Our target is a thioredoxin, a small redox protein, from the fungal family Clavicipitaceae, and the sequence may cover just one domain. The site combines its N-terminal loop, the acidic helix that follows, and a neighbouring strand. The binder is a nanobody.

Target: MAGSMTQIESVEEFDTLLRKSQNLVADFTSGWCKPCGFITPKYNALAQQYSNVKFVVVNVDKNPVLSRRYDVKELPTFLLFRRSRKVDVCYGLDEDALETKVKKLASKTN

Starting nanobody: DVQLQASGGGSVQAGGSLRLSCVASQNISDFVALGWYRQVPGSQRERVALIVGDKITYAGSVEGRFTISRDNAKNSIYLQMNNLKPEDSAVYYCRAVDNFQYWGQGTQVTVSS

Numbering runs sequentially along each chain, without an antibody scheme. At the start, the nanobody's CDR3 lies along the target's N-terminal loop, while CDR1 and CDR2 meet the helix around target Glu12 and Glu13. Every structure and binding effect we discuss is computed, and none is measured. Each design mutates the best sequence so far, which we call the template.

## Design 1: Leu50Gln

We begin in CDR2 with Leu50Gln, and predicted affinity increases. Leucine only grazes target Ser10, whereas glutamine hydrogen-bonds to both Ser10 and Glu13. An amide probably suits this polar patch better than a hydrocarbon does, even though nanobody Ala33 loses its packing on Glu13. Gln50 enters the template.

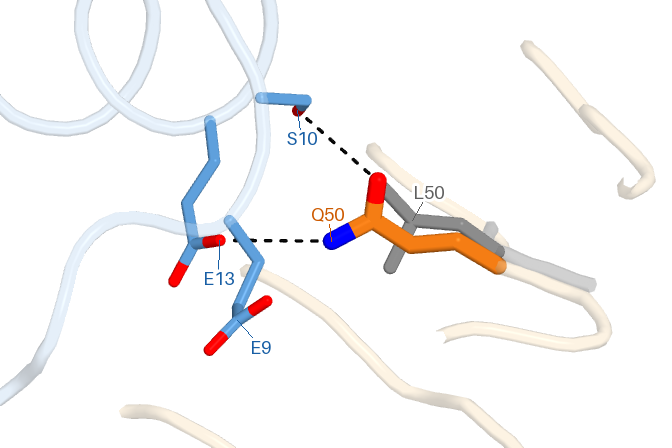
Leu50Gln beside target Glu9, Ser10 and Glu13, with the old side chain gray, the new one orange and target residues blue. Throughout, dashed lines are the polar contacts of just the one model drawn; the text goes by what most predictions agree on, which may be fewer bonds.

## Design 2: Phe100Met

Phe100Met, in CDR3, is predicted to boost binding. Both side chains pack on target Gly3 and Ser4, so the difference may lie nearby: nanobody Gln101 gains packing and another hydrogen bond with Ser4, and Ala33 returns to target Glu13. Perhaps flexible methionine lets the loop settle better than a rigid ring does. We keep Met100.

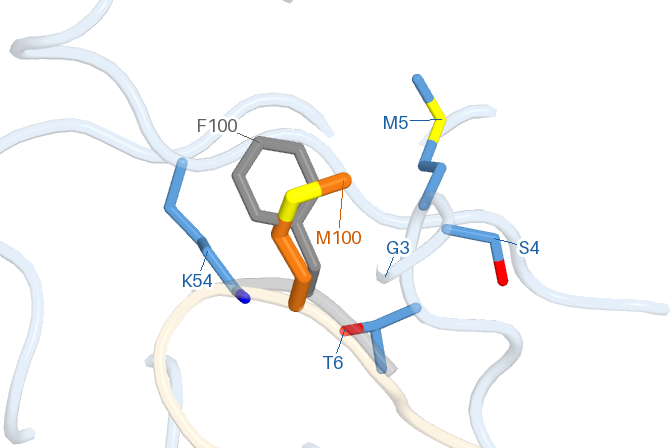
Phe100Met with target Gly3 through Thr6 and Lys54.

## Design 3: Gln101Leu

With Gln101Leu, next door in CDR3, the modelled interaction gets much weaker. Gln101 pairs backbone to backbone with target Ser4, packs on Ser4, Met5 and Thr6, and hydrogen-bonds to Ser4 and the backbone of Met5 and Gln7. The leucine variant cannot be placed reliably, plausibly because its side chain offers no polar group to that exposed backbone. Gln101 stays.

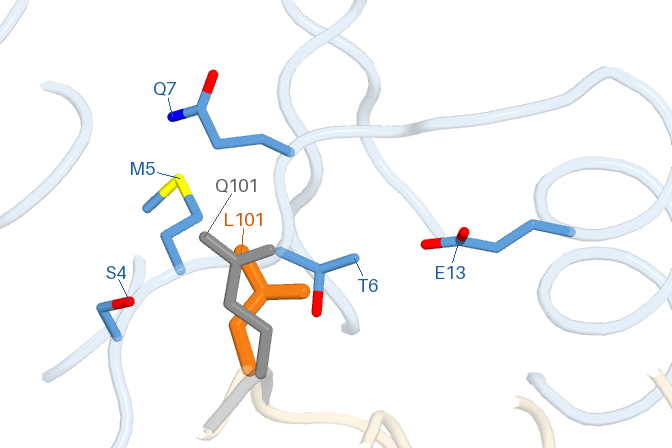
Gln101Leu laid onto the template's pose, with target Ser4 through Gln7 and Glu13.

## Design 4: Gln50Arg and Asp98Tyr

Combining Gln50Arg in CDR2 with Asp98Tyr in CDR3 is predicted to be very harmful. Arginine might seem suited to an acidic surface, yet it only brushes target Glu9 and Ser10, and glutamine's hydrogen bonds disappear. Tyr98 skims target Leu17 and Lys54, losing a backbone hydrogen bond to the latter.

Elsewhere, nanobody Arg47 gains a salt bridge to target Glu9, but nanobody Lys55 loses its own to Glu12. We cannot divide the blame, and neither mutation is kept.

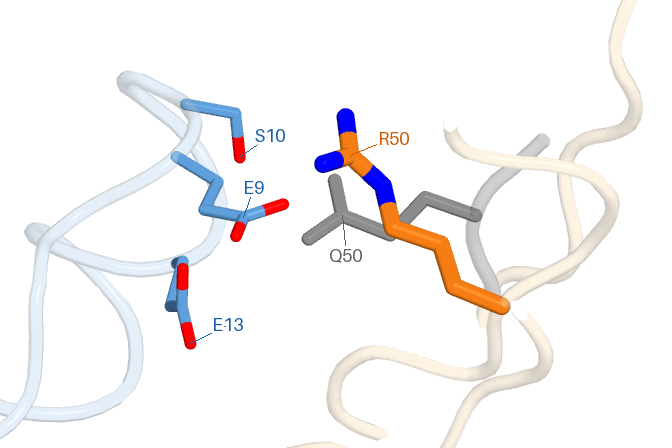
Gln50Arg near target Glu9, Ser10 and Glu13.

## Design 5: Val52Tyr

Predicted affinity decreases sharply with Val52Tyr in CDR2. The template's valine rests against Glu12, Glu13 and Thr16 on the target helix. With tyrosine, no dependable arrangement of the complex emerges. A likely reading is that the ring needs more room than this close approach allows, and we retain valine.

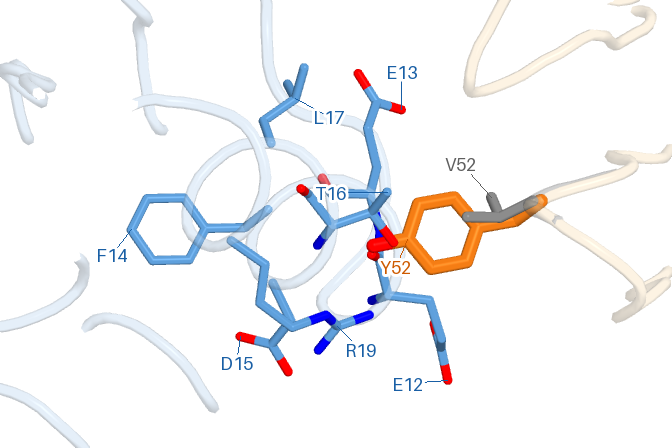
Val52Tyr laid onto the template's pose, with target Glu12 through Leu17 and Arg19.

## Design 6: Val32Leu

In CDR1, Val32Leu is inferior by the score. Valine packs on target Thr16, Leu17 and Lys20. Leucine keeps Thr16 and Leu17 but loses Lys20, and neighbouring nanobody Ala33 comes off target Glu13. Both residues are hydrophobic, so shape seems to matter here. The template is unchanged.

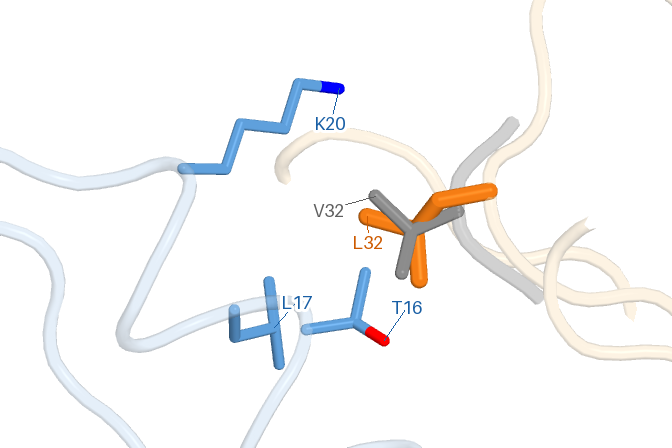
Val32Leu against target Thr16, Leu17 and Lys20.

## Design 7: Val32Ile and Val52Leu

Val32Ile in CDR1 and Val52Leu in CDR2 are together predicted to diminish binding greatly. Ile32 holds target Leu17 and Lys20 but gives up Thr16, while Leu52 touches the same residues as valine. Nanobody Gln50 loses its hydrogen bonds, and Ala33 its packing. The added bulk may push the nanobody off the helix, though this pair cannot tell us which mutation matters more. Both valines remain.

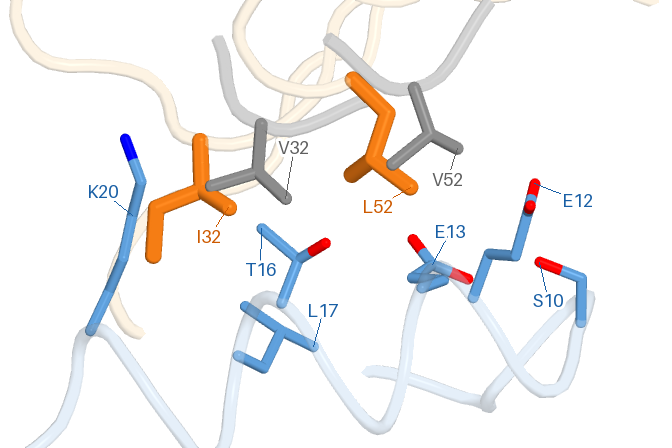
Val32Ile and Val52Leu with target Ser10, Glu12, Glu13, Thr16, Leu17 and Lys20.

## Design 8: Met100Gly

Back in CDR3, Met100Gly makes the modelled interaction far weaker. Methionine's packing on target Gly3 and Ser4 gives way to faint contact with Gly3 and Thr6. Nanobody Gln101 also loses its hydrogen bonds to Ser4, and nanobody Asp1 leaves target Ala2. A substantial side chain here appears to steady the pairing between the chains, so methionine stays.

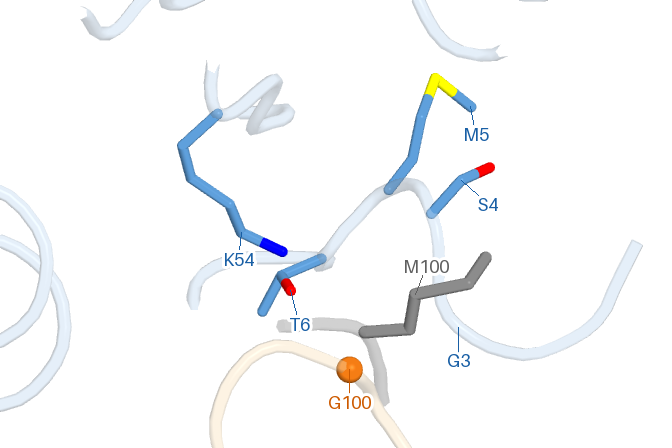
Met100Gly alongside target Gly3 through Thr6 and Lys54.

## Design 9: Val32Thr and Arg95Lys

The design carrying Val32Thr in CDR1 and Arg95Lys in CDR3 is markedly inferior by the score. Its position on the target is uncertain, so we can only reason from the template. Threonine puts a hydroxyl where valine packs on the helix. Lysine keeps the charge but lacks the broad guanidinium group of arginine, which hydrogen-bonds to the backbone of target Gln7 and forms a salt bridge with Glu13. Either could be responsible, and we drop both.

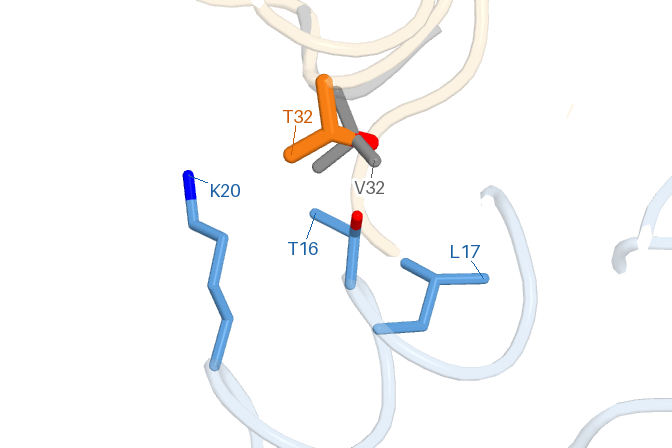
Val32Thr laid onto the template's pose, with target Thr16, Leu17 and Lys20.

## Design 10: Tyr102Arg

At the end of CDR3, Tyr102Arg is predicted to be strongly harmful. Tyrosine lies against target Ala2 and Gly3, whereas arginine finds no lasting partner. Nanobody Met100 stops packing on target Ser4, and Gln101 loses its backbone pairing there. This suggests that a flat ring supports the target's small N-terminal residues better than a mobile, charged chain. We leave the template alone.

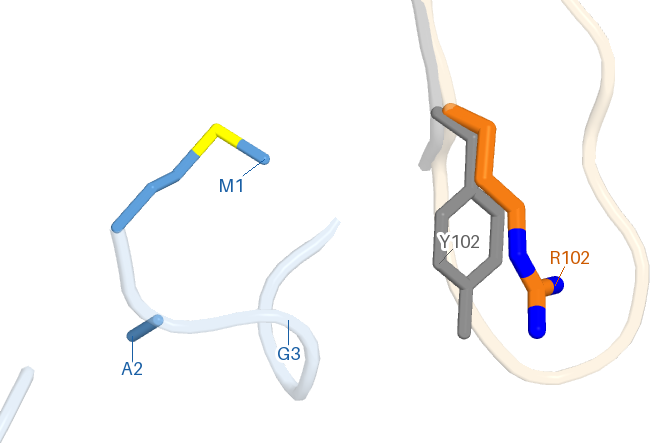
Tyr102Arg next to target Met1, Ala2 and Gly3.

## Design 11: Val52His

For Val52His in CDR2, predicted affinity decreases steeply. Valine's packing on target Glu12, Glu13 and Thr16 gives way to a complex too uncertain to interpret. Histidine is smaller than tyrosine and could in principle hydrogen-bond to a glutamate, but its ring is probably still too large. Valine is retained.

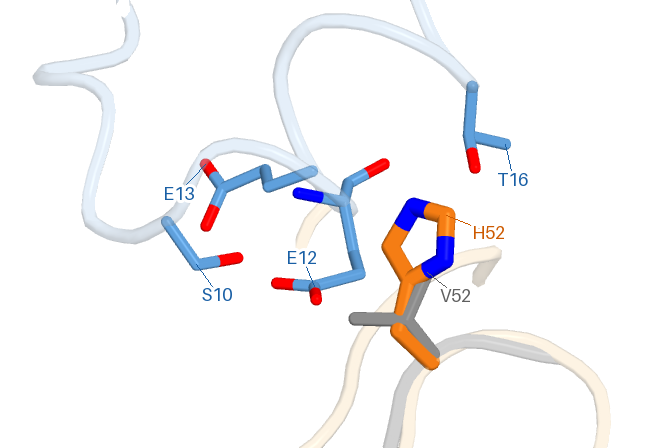
Val52His laid onto the template's pose, with target Ser10, Glu12, Glu13 and Thr16.

## Design 12: Gln101Asn

Gln101Asn in CDR3 is predicted to diminish binding severely. The amide is preserved, just one carbon closer to the backbone, yet the model has no trustworthy placement for this variant. Polarity alone therefore seems insufficient: the side chain probably needs glutamine's length to lie along target Thr6 and reach the backbone of Gln7. We stay with glutamine.

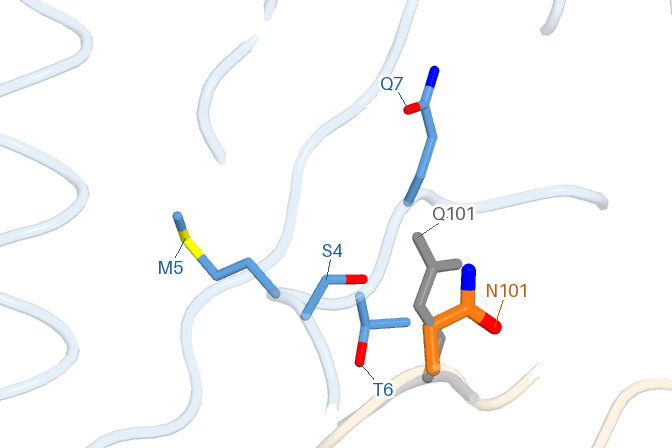
Gln101Asn with target Ser4 through Gln7.

## Design 13: Val97Ser and Tyr102Trp

With Val97Ser and Tyr102Trp, both in CDR3, the modelled interaction gets stronger. Valine makes only glancing contact with target Thr6 and Glu13, while serine hydrogen-bonds to Glu13. Tryptophan keeps a ring on target Gly3, though it no longer packs on Ala2.

Nanobody Asp98 and Asn99 gain backbone hydrogen bonds to target Thr6, and Val32 now packs on Glu13. In exchange, Gln50 gives up its bond to Glu13, and Gln101 its packing on Ser4. A hydroxyl beside a carboxylate makes chemical sense, but neither mutation is tested alone. Both join the template.

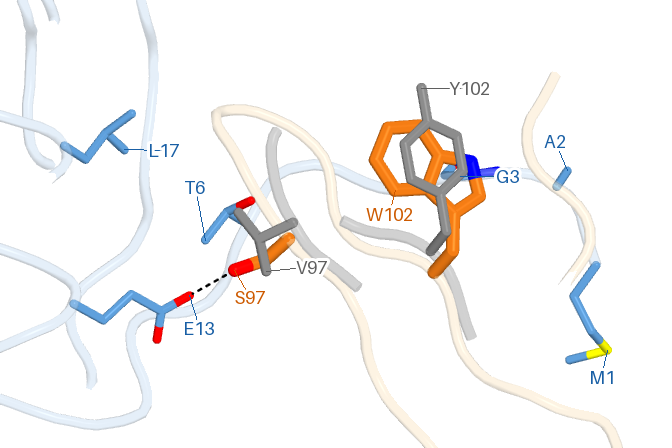
Val97Ser and Tyr102Trp with target Met1 through Gly3, Thr6, Glu13 and Leu17.

## Design 14: Val32Tyr

On this new template, Val32Tyr in CDR1 proves far inferior by the score. Tyrosine keeps target Thr16 and Leu17 but trades Glu13 for Lys20. In CDR3, Asn99 shifts its backbone hydrogen bond from target Thr6 to Lys54, and framework Arg47 releases the backbone of target Glu9. New hydrogen bonds do form, but the large ring seems to displace the nanobody. Val32 stays.

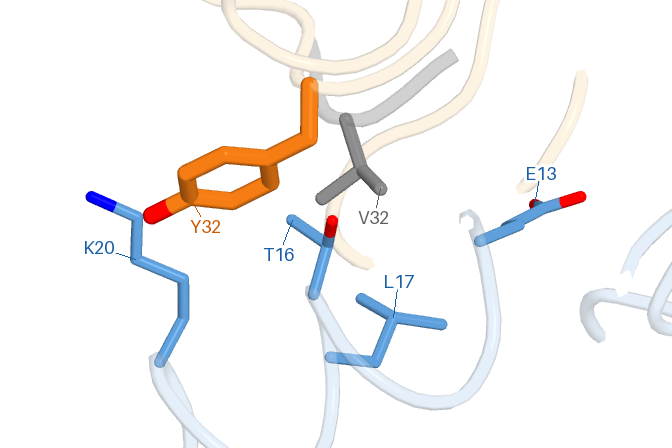
Val32Tyr against target Glu13, Thr16, Leu17 and Lys20.

## Design 15: Arg95Tyr

Arg95Tyr, at the base of CDR3, is predicted to be highly harmful. Arginine ties the target's loop and helix together, bonding to the Gln7 backbone, packing on Glu9 and pairing with the charge of Glu13. The tyrosine variant yields no convincing complex. Presumably a neutral, rigid ring cannot take over those roles, and we keep arginine.

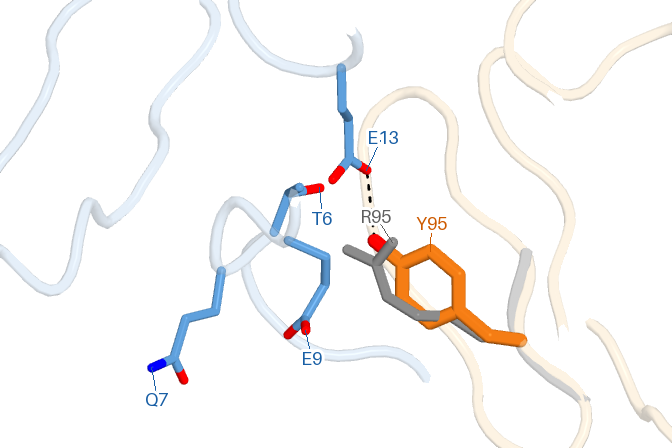
Arg95Tyr among target Thr6, Gln7, Glu9 and Glu13.

## Design 16: Val52Gln

The modelled interaction gets much weaker with Val52Gln in CDR2. Glutamine packs on target Glu12 and Glu13, as valine does, and even adds hydrogen bonds to their backbone. The contacts alone do not explain the loss. Crowding, or the cost of burying an amide, may outweigh the new bonds. The mutation is discarded.

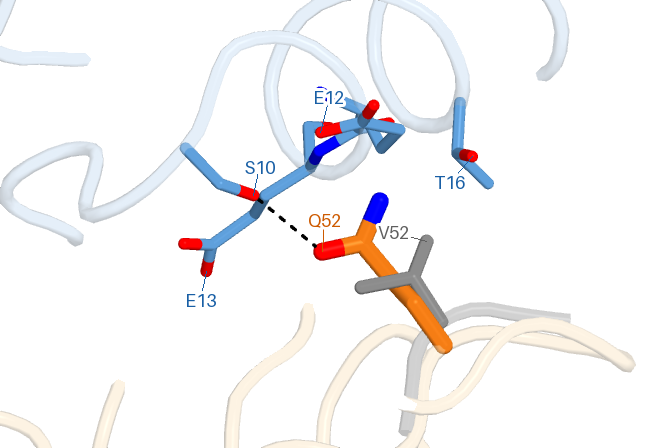
Val52Gln beside target Ser10, Glu12, Glu13 and Thr16.

## Design 17: Val32Gly and Asp98Lys

Predicted affinity decreases substantially when Val32Gly in CDR1 accompanies Asp98Lys in CDR3. No binding geometry can be trusted for this variant. Glycine removes the side chain that packs on target Glu13, Thr16 and Leu17. Lysine reverses the charge of a residue whose backbone bonds to target Thr6, not far from positively charged target Lys54. The effects cannot be separated, and neither mutation goes forward.

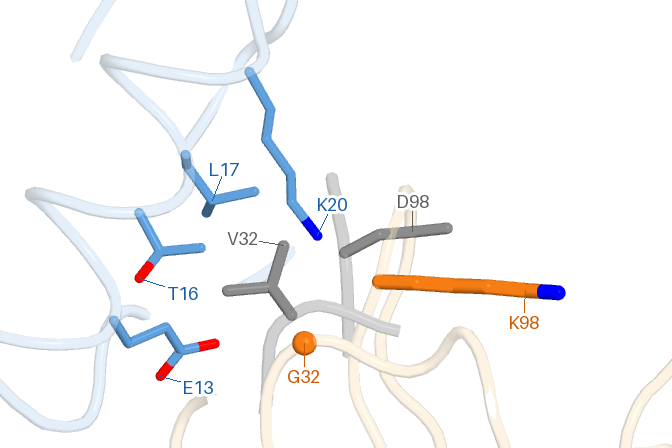
Val32Gly and Asp98Lys with target Glu13, Thr16, Leu17 and Lys20.

## Design 18: Met100Leu and Gln101Glu

Met100Leu with Gln101Glu, in CDR3, is predicted to be harmless, scoring about level with the template. Leucine reproduces methionine's contacts with target Gly3, Ser4 and Thr6. Glutamate keeps the backbone pairing with Ser4 and the hydrogen bond to the Gln7 backbone, and its packing moves from Met5 to Ser4. Nanobody Val2 and Trp102 gain hydrogen bonds to the backbone of target Met1.

Glutamate matches glutamine in length, which supports the idea that a polar group at the right distance is what counts. With no clear gain, the template stands.

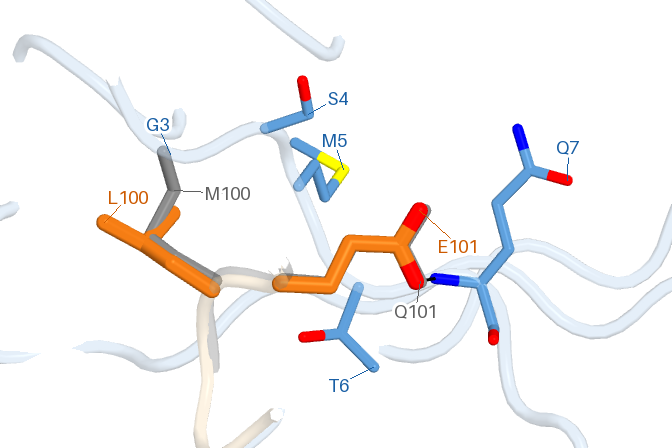
Met100Leu and Gln101Glu along target Gly3 through Gln7.

## Design 19: Val52Leu

Taken alone, Val52Leu in CDR2 is predicted to diminish binding considerably. Leucine still packs on target Glu12 and Glu13, but nanobody Val32 loses its packing on Glu13, and nanobody Lys55 its packing on Glu12. Even one extra carbon seems to hold the neighbours away from the helix. This may also account for some of the loss in design 7. Valine stays.

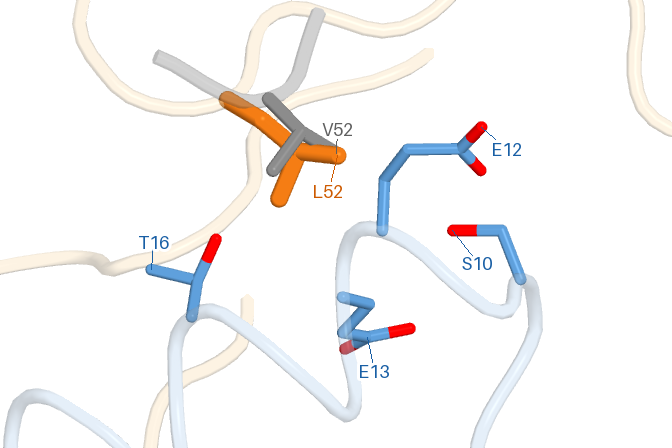
Val52Leu with target Ser10, Glu12, Glu13 and Thr16.

## The resulting nanobody

The best overall is design 13, carrying Leu50Gln, Val97Ser, Phe100Met and Tyr102Trp. It is far superior to the starting nanobody by the score, and its interface is predicted with confidence.

Final nanobody: DVQLQASGGGSVQAGGSLRLSCVASQNISDFVALGWYRQVPGSQRERVAQIVGDKITYAGSVEGRFTISRDNAKNSIYLQMNNLKPEDSAVYYCRASDNMQWWGQGTQVTVSS

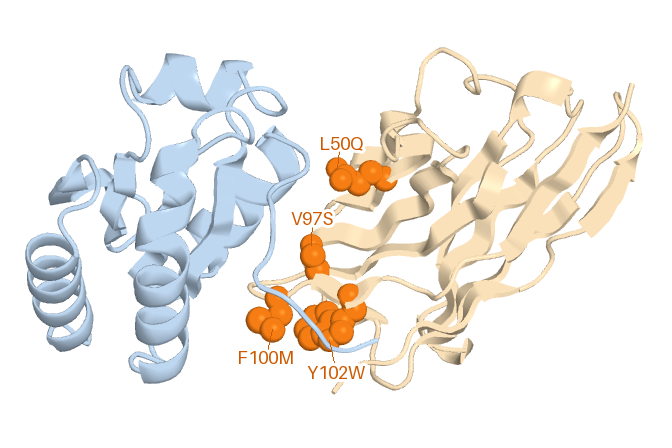
The whole final complex, with the target pale blue, the nanobody pale orange and side chains that differ from the start as orange spheres.

So what do the predictions favor against this target? Along its N-terminal loop, they favor a CDR3 that pairs with the backbone. Nanobody position 100 suits a flexible hydrophobic side chain, preferably methionine, and position 101 a polar one of glutamine's length. Leucine and glutamate, respectively, are tolerated there as a pair. Position 102 suits an aromatic ring against target Gly3.

Around target Ser10 and Glu13, they favor well-placed polar groups: nanobody Arg95 for its salt bridge, Gln50 for its hydrogen bond, and Ser97, whose support comes only in combination with Trp102. Framework Tyr37 and Arg47 hold target Glu9, and nanobody Lys55 pairs with Glu12, though these are never mutated.

Against the helix, they favor compact valines at nanobody positions 32 and 52, where every larger replacement tried lowers predicted affinity. The things to avoid are bulk at those positions, glycine at 100, a shorter or nonpolar side chain at 101, arginine at 102, and giving up Arg95.